# Side-chain swaps in a minibinder against a Mesorhizobium DUF559 protein

Target, a DUF559 domain-containing protein from Mesorhizobium sp.: MDLHIYPQHPVGKYRLDFAIPDKRIAIELDGHEYHKTKYQRTNDAKRDRWLYGQGWTVLRFTGTEIHQDLDRCLDEICTLVGVGRLNRPQK

Starting design, an 88-residue minibinder: MSEEERVLEREIERLRRMFEENLRKLEEYSGDKEVIEEVKRLMEETIRKARENILRAYAAAILVGQGVDNGFPAKSIKRILERALAPR

The predicted pose of the binder on its target:
């Protein structure tokens, strides 16, 4: 039917950048956050652990990876989007 | 029109809306107008080719959206689209 990817998807008190809810997969970008405080990093870790406890898998990219390993980032997202479309015929 | 084609058209329309929103955001914070015009052309090409590879089109749209939301330079957004359109 439709592709089951949702931008800005709410889960509990959090909002996921992109989600595949049927598979509990989220895609997050930490693009310019090498300037994060220790407090922000702790809150991110608590968020990730909570999502894990709810059965979510989070794919997180950094801005460095996008600038320096872009083809891999694209390939990994392609794979996750493909998982979200499970009803595709296989060859 | 088959059900499969109807689904694909909805996905392409969703992609178009994602790119339109992200182009608007990019135009708001970036002053590099020549690169932005190149980005616009690449977005149109991505939509044109989406039927051939919807997964790459979505991967491009997701990374572009996240890049724009994090204030990436227009040249970086352009590069994402170029690599998504490149043969593998």
């Amino acid at each position: 039917m439709d592709l089951h990817i949702y931008p800005q998807h709410p889960v509990g008190k959090y909002r996921l950048d992109f989600a595949i809810p049927d598979k509990r997969i989220a895609i997050e970008l930490d693009g310019h956050e090498y300037h994060k405080t220790k407090y922000q990093r702790t809150n991110d870790a608590k968020r990730d652990r909570w999502l894990y406890g709810q059965g979510w898998t989070v794919l997180r990219f950094t801005g460095t990876e996008i600038h320096q390993d872009l083809d891999r980032c694209l390939d990994e997202i392609c794979t996750l989007v493909g998982v979200g479309r499970l009803n595709r015929p296989q060859k | 029109m088959s059900e499969e084609e109807r689904v694909l058209e909805r996905e392409i329309e969703r992609l178009r809306r994602m790119f339109e929103e992200n182009l608007r955001k990019l135009e708001e914070y970036s002053g590099d107008k020549e690169v932005i015009e190149e980005v616009k052309r690449l977005m149109e090409e991505t939509i044109r080719k989406a039927r051939e590879n919807i997964l790459r089109a979505y991967a491009a749209a997701i990374l572009v959206g996240q890049g724009v939301d994090n204030g990436f330079p227009a040249k970086s957004i352009k590069r994402i689209l170029e690599r998504a359109l490149a043969p593998r």

The site combined the target's N-terminal segment, strand residues F18, I27 and L29, and a helical surface running from I66 to G82. In the starting design, binder helix 3 lay across the largely hydrophobic center, flanked by helices 1 and 4. Salt bridges reached the target's D2, D71, D75 and R85.

All structures and binding effects described here were computed, and none was measured experimentally. Each step applied several swaps to the working design, the best one up to that point.

## 1. E11V and Y58W

Binder E11, in helix 1, formed a salt bridge with target R85, and Y58, in helix 3, rested against target V81. Predicted affinity fell sharply, and the variant could not be placed reliably on the target. Valine cannot form the salt bridge and tryptophan may have been too bulky, but the two effects could not be separated.

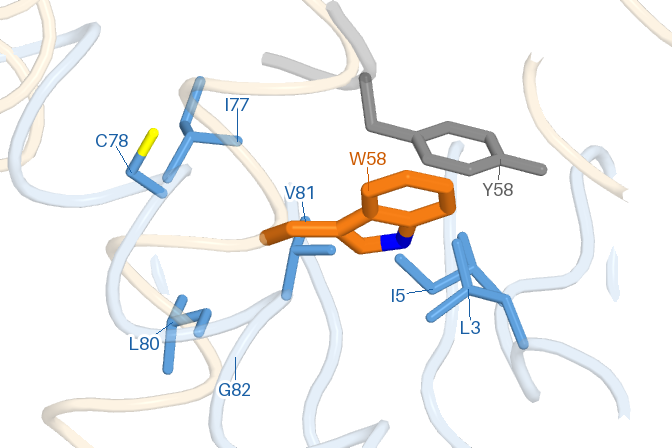
Y58W overlaid on the earlier pose near target L3, I5 and V81, with the old side chain gray, the new one orange and target residues blue. Only one of the repeated predictions is pictured each time, with dashes for its possible hydrogen bonds; the description keeps to bonds found in a majority of the models.

## 2. E11N and L55P

Binder E11 still paired with target R85, while L55 in helix 3 contacted target C78, V81, G82 and R85. Predicted affinity rose, and this variant became the working design.

N11 hydrogen-bonded to the backbone of target M1 and L3, and P55 met target M1, C78, V81 and G82. Binder V7 and R14 also gained contacts with target D2, although a few hydrophobic contacts elsewhere were lost. Asparagine's amide can both donate and accept hydrogen bonds, so it plausibly helped secure the target's N-terminus.

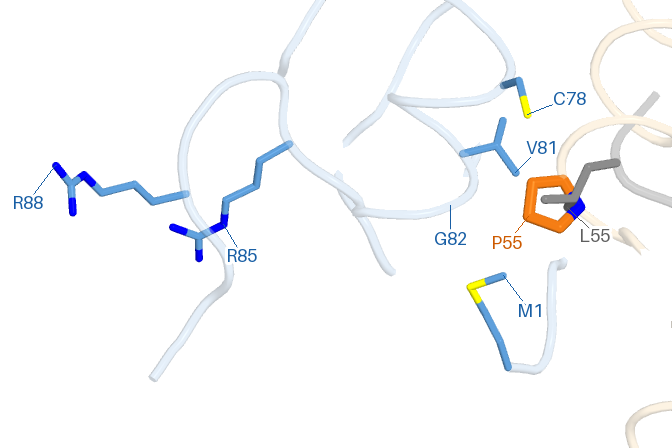
L55P beside target M1, C78, V81 and G82.

## 3. N22S and K33E

Neither binder N22 in helix 1 nor K33 in helix 2 had a persistent contact with the target. Predicted affinity was essentially unchanged, and the swaps were not kept. The new residues also stayed clear of the target, which probably explains why even a charge reversal mattered little.

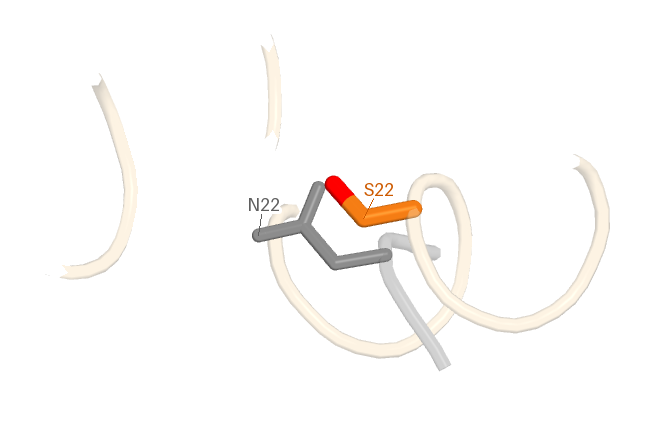
N22S, with no target residue close enough to be drawn.

## 4. N11Y and R56K

Binder N11 held the backbone of target M1 and L3. R56, in helix 3, formed a salt bridge with target D75 and leaned on C78. The pair caused a large fall in predicted affinity and left no dependable pose. Tyrosine probably could not reproduce the short amide's hydrogen bonds, while lysine kept the charge but offered less reach than arginine.

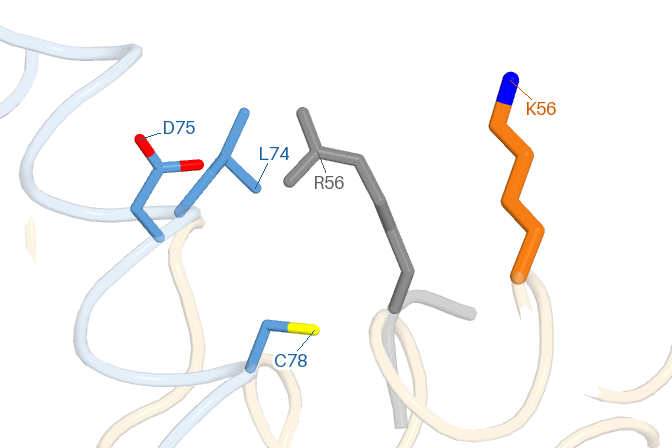
R56K overlaid on the earlier pose near target L74, D75 and C78.

## 5. V7A, R10L, R14A and Q66H

In binder helix 1, V7 touched target M1 and D2, R10 and R14 both paired with D2, and R14 also hydrogen-bonded to L3 and H4. Q66 in helix 3 lay on target F18 and I27 through L29, bonding to the I27 backbone. Predicted affinity fell, so the working design stood.

A7 now met target R88, L10 and A14 only grazed target N87, and N11 lost its backbone bonds. H66 contacted target L29 and bonded to the D30 backbone. Removing both arginines likely released the target's N-terminus, though the histidine may have contributed to the fall.

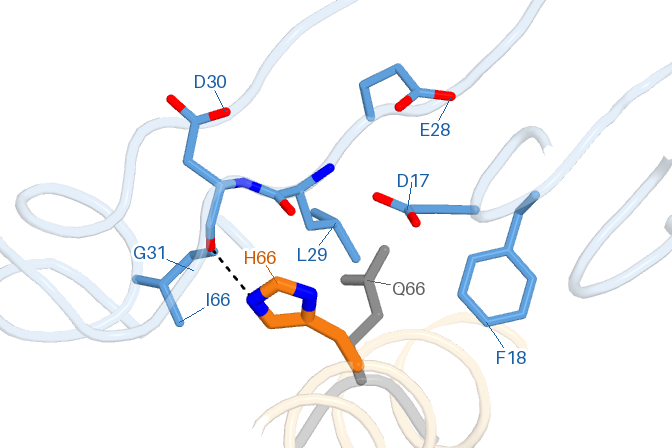
Q66H among target F18, E28, L29 and D30.

## 6. N22S and Q66L

Binder N22 was out of contact, whereas Q66 lay along the target's strands with a hydrogen bond to the I27 backbone. This time predicted affinity rose, and both swaps were carried forward.

L66 gave up that bond and packed against target D17, F18, E28 and L29. S22 touched nothing and had belonged to a neutral pair in step 3, making leucine the likelier cause. Its branched, nonpolar side chain apparently suited the patch formed by target F18 and L29.

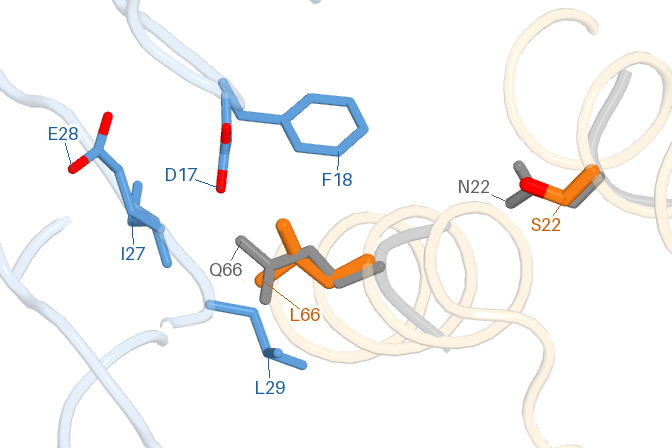
The Q66L and N22S variant, with target D17, F18, I27, E28 and L29.

## 7. Y58W and A59F

In helix 3, binder Y58 now rested on target L3 and I5, and A59 sat against target I77 and C78. Predicted affinity dropped steeply, with no reliable binding arrangement. Both swaps added bulk where the surfaces already met, suggesting overcrowding. Tryptophan at 58 had also accompanied the large fall in step 1.

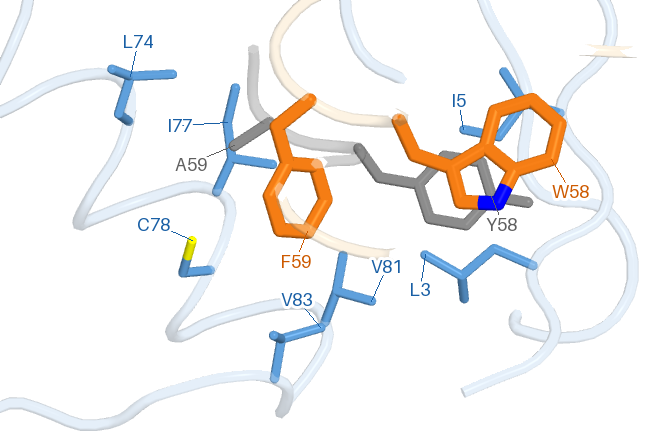
A59F and Y58W near target L3, I5, I77 and C78.

## 8. L63Q, G65E, F72I and R83Y

Binder L63 in helix 3 contacted target I66, C73, L74 and I77, and G65 skimmed target F18. Loop residue F72 covered target L29, I66 and H67, while R83 in helix 4 lay on target L70 and paired with D71.

A large fall in predicted affinity followed, and the pose became uncertain. Placing a polar glutamine in the hydrophobic center was one plausible cause, alongside the loss of an aromatic ring and a salt bridge.

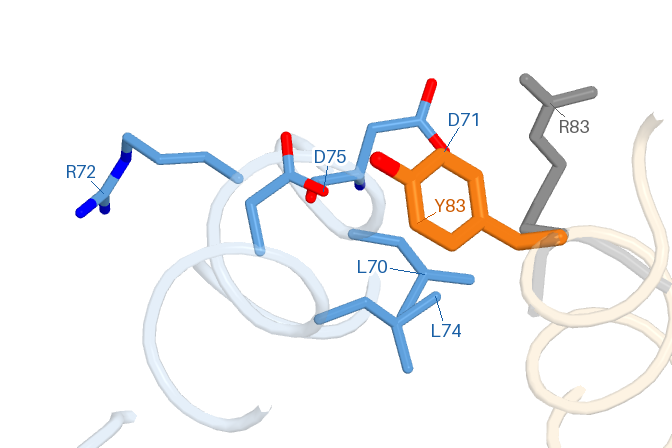
R83Y overlaid on the earlier pose near target L70, D71, L74 and D75.

## 9. R10E, R14E, I62V and L66F

Binder R10 and R14 both paired with target D2. In helix 3, I62 packed against target I5, F18 and I27, and L66 covered the adjacent strand patch. Predicted affinity fell substantially.

The glutamates only brushed target H4 and I5, and N11 again lost its backbone bonds, consistent with repulsion from the acidic D2. V62 retained only target F18, and F66 shifted toward target L29, G63 and I66. Poorer central packing may therefore have added to the electrostatic cost.

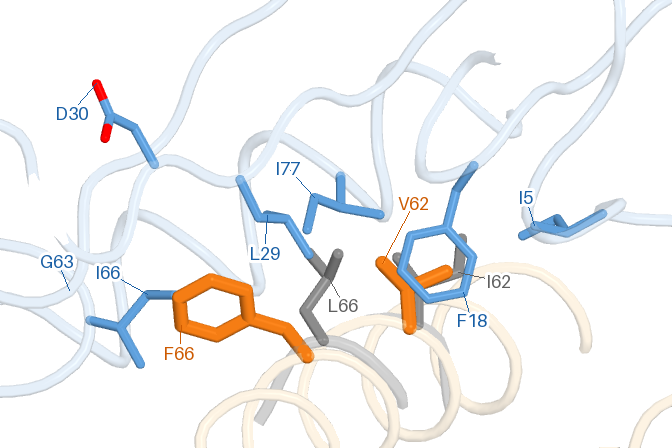
L66F and I62V near target I5, F18, L29 and I66.

## 10. L8R, K33E, P55L and Y58F

Binder L8 in helix 1 and K33 had no lasting target contacts. P55 touched target M1, C78 and G82, and Y58 lay on target L3 and I5. Predicted affinity rose, and all four swaps entered the working design.

R8 and E33 remained off the interface. The restored L55 packed on target V81 and G82, and F58 kept tyrosine's partners. Binder R56 gained target L74 and L63 gained target F61, while A59 lost target C78. Dropping the hydroxyl may have suited the nonpolar surroundings, and leucine generally favors helices more than proline does, but neither swap was tested alone.

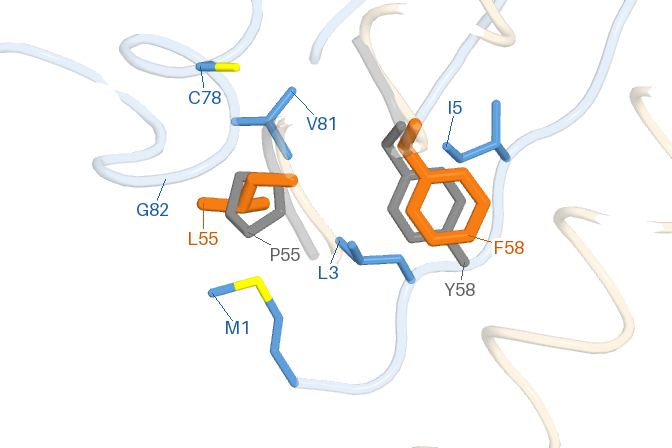
P55L and Y58F with target M1, L3, I5, V81 and G82.

## 11. A59R and A60I

These helix 3 alanines faced the target's helix, with A59 against target I77 and A60 just reaching target L74. Predicted affinity fell heavily, and no trustworthy pose emerged. Together with step 7, this suggested little room for large side chains, particularly at 59, where arginine would also bring charge into a hydrophobic contact.

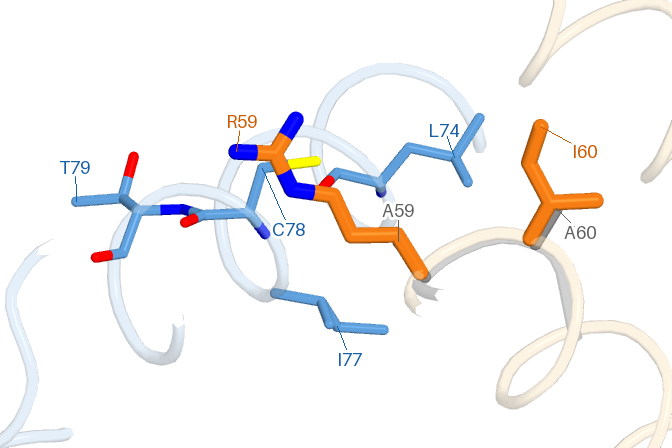
A59R and A60I overlaid on the earlier pose near target L74, I77 and C78.

## 12. D69N and R79E

Binder D69 in helix 3 made marginal contact with target F18, and R79 in helix 4 rested on target L70. Predicted affinity held about level, so the working design was retained.

N69 grazed target Q8 and F18, E79 kept only a light touch on target L70, and a few nearby contacts shifted. Neither original residue formed a salt bridge with the target, which may explain the tolerance for altered charge.

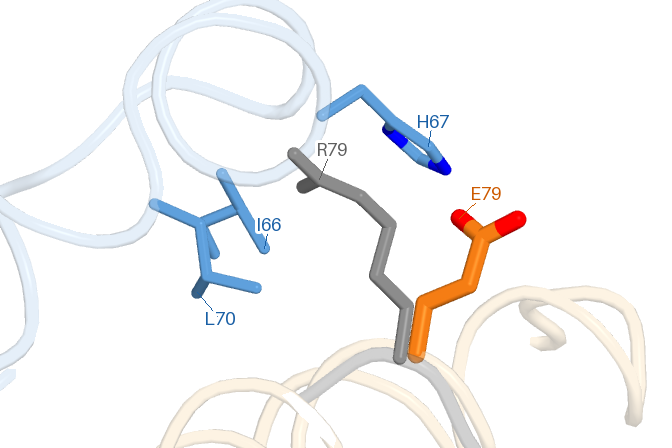
R79E beside target I66, H67 and L70.

## 13. L63V, G65I, F72Q and R83F

Binder L63 now contacted target F61, I66, C73, L74 and I77. G65 still skimmed target F18, F72 covered target L29, I66 and H67, and R83 paired with target D71. The fall in predicted affinity was large, and the complex could not be modelled with confidence.

Valine may have underfilled the central pocket, while isoleucine could have crowded the space beside target F18. As in step 8, the binder also lost the F72 ring and the R83 charge, so no single cause stood out.

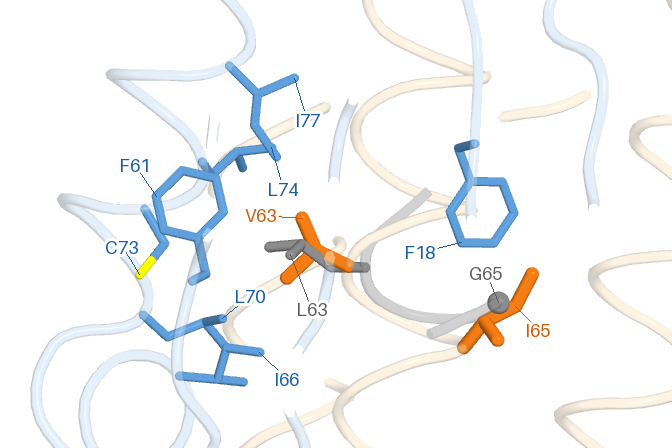
L63V and G65I near target F18, F61, I66, L74 and I77.

## 14. R83Y and A84P

In helix 4, binder R83 engaged target L70 and D71, and A84 touched target L74. Predicted affinity fell markedly.

Y83 packed on target L74 and hydrogen-bonded to D75, but P84 made no steady contact. Binder R56 lost both target L74 and its salt bridge with D75. Tyrosine may have displaced R56, and proline may have distorted the helix, so the new hydrogen bond apparently came at the cost of two salt bridges.

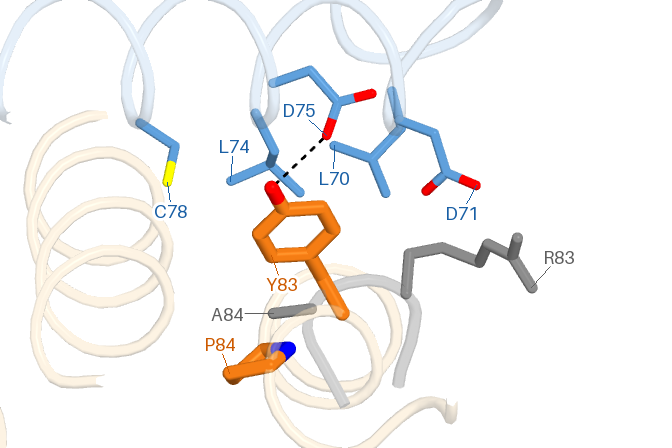
R83Y and A84P near target L70, D71, L74 and D75.

## 15. R56M and A60F

Binder R56 lay across target L74 and C78 and paired with D75, while A60 lightly touched L74. Again, predicted affinity fell by a wide margin.

M56 preserved the packing without the salt bridge, and F60 pressed on target L74. Binder M18, S76 and A84 lost packing against target F18, H67 and L74, respectively. The missing charge probably mattered, and the new ring may have wedged the surfaces apart.

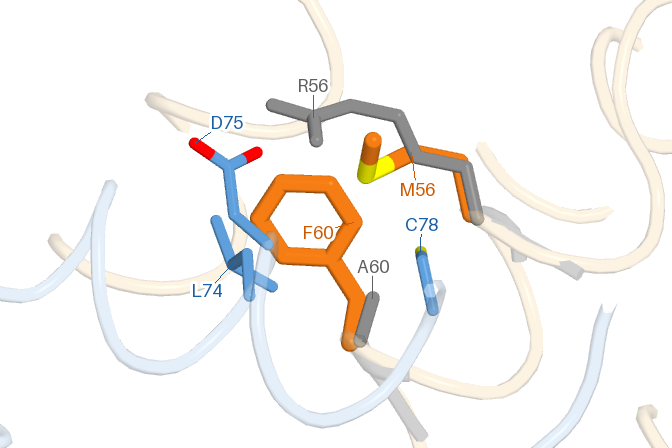
R56M and A60F against target L74, D75 and C78.

## 16. L63F, L66D, R83F and R88P

Binder L63 and L66 occupied the hydrophobic center, while R83 and the C-terminal R88 paired with target D71 and D75. Predicted affinity plunged, and the binder's placement was unresolved. The swaps enlarged one central leucine, put a charge in place of the other and removed two salt bridges, any of which could have been costly.

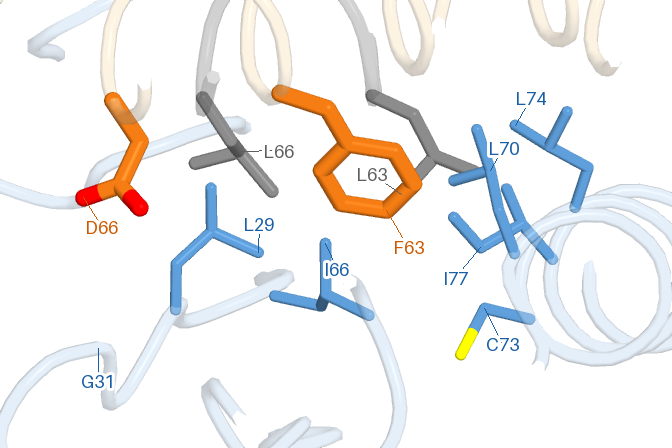
L63F and L66D near target L29, I66, L74 and I77.

## 17. V7I, R8L, L55P and L66M

Binder V7 touched target D2, and R8 had no steady partner. L55 rested on target V81 and G82, and L66 on target D17, F18, E28 and L29. Predicted affinity fell, and the swaps were discarded.

I7 added target M1, L8 stayed out of contact, P55 added target C78, and M66 exchanged target D17 for I27. Two contacts gained in step 10 disappeared: binder R56 with target L74, and binder L63 with target F61. This hinted that leucine at 55 seated helix 3 better than proline, although the contacts did not clearly explain the fall.

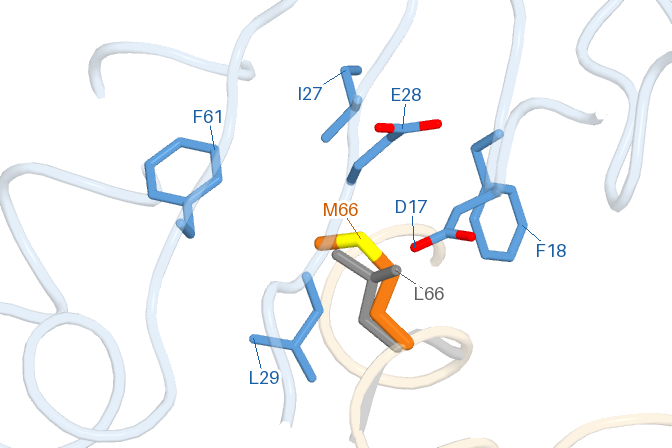
L66M with target F18, I27, E28 and L29.

## Final design and the target's preferences

The best design came from step 10: MSEEERVRERNIERLRRMFEESLRKLEEYSGDEEVIEEVKRLMEETIRKARENILRAFAAAILVGLGVDNGFPAKSIKRILERALAPR

It carried L8R, E11N, N22S, K33E, Y58F and Q66L, with position 55 back at leucine. Its predicted affinity was far above that of the start, and its interface was modelled with confidence.

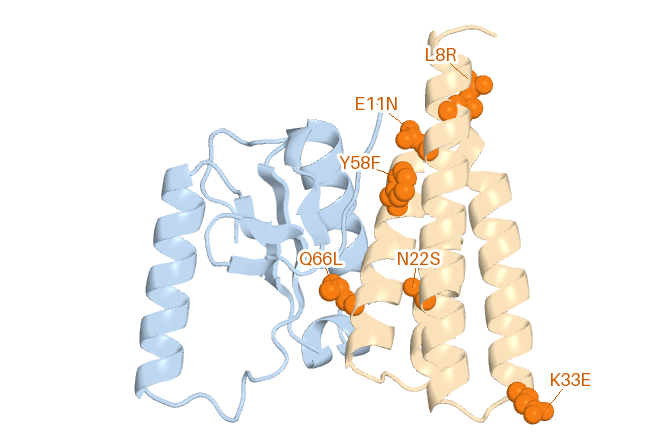
The final complex, with the target pale blue, the binder pale orange and side chains differing from the start shown as orange spheres.

The predictions favored a closely fitted hydrophobic center on binder helix 3: F58 against target L3 and I5, I62 and L66 over the strands around target F18, and L63 against target F61, I66, L74 and I77. Binder L55 and F72 extended this surface, with small residues at 59, 60 and 65.

Around that center, the predictions favored specific polar partners. Binder N11 bonded to the target's N-terminal backbone, R10 and R14 paired with target D2, R83 with target D71, and R56 and R88 with target D75. Binder positions 22, 33, 69 and 79 tolerated the swaps tried.

Because swaps came in groups, individual effects remained inferences. On that basis, the predictions argued against tryptophan at 58, bulk at 59 or 60, polar or resized replacements for the central leucines, proline at 84, and removal of the arginines facing the target's aspartates.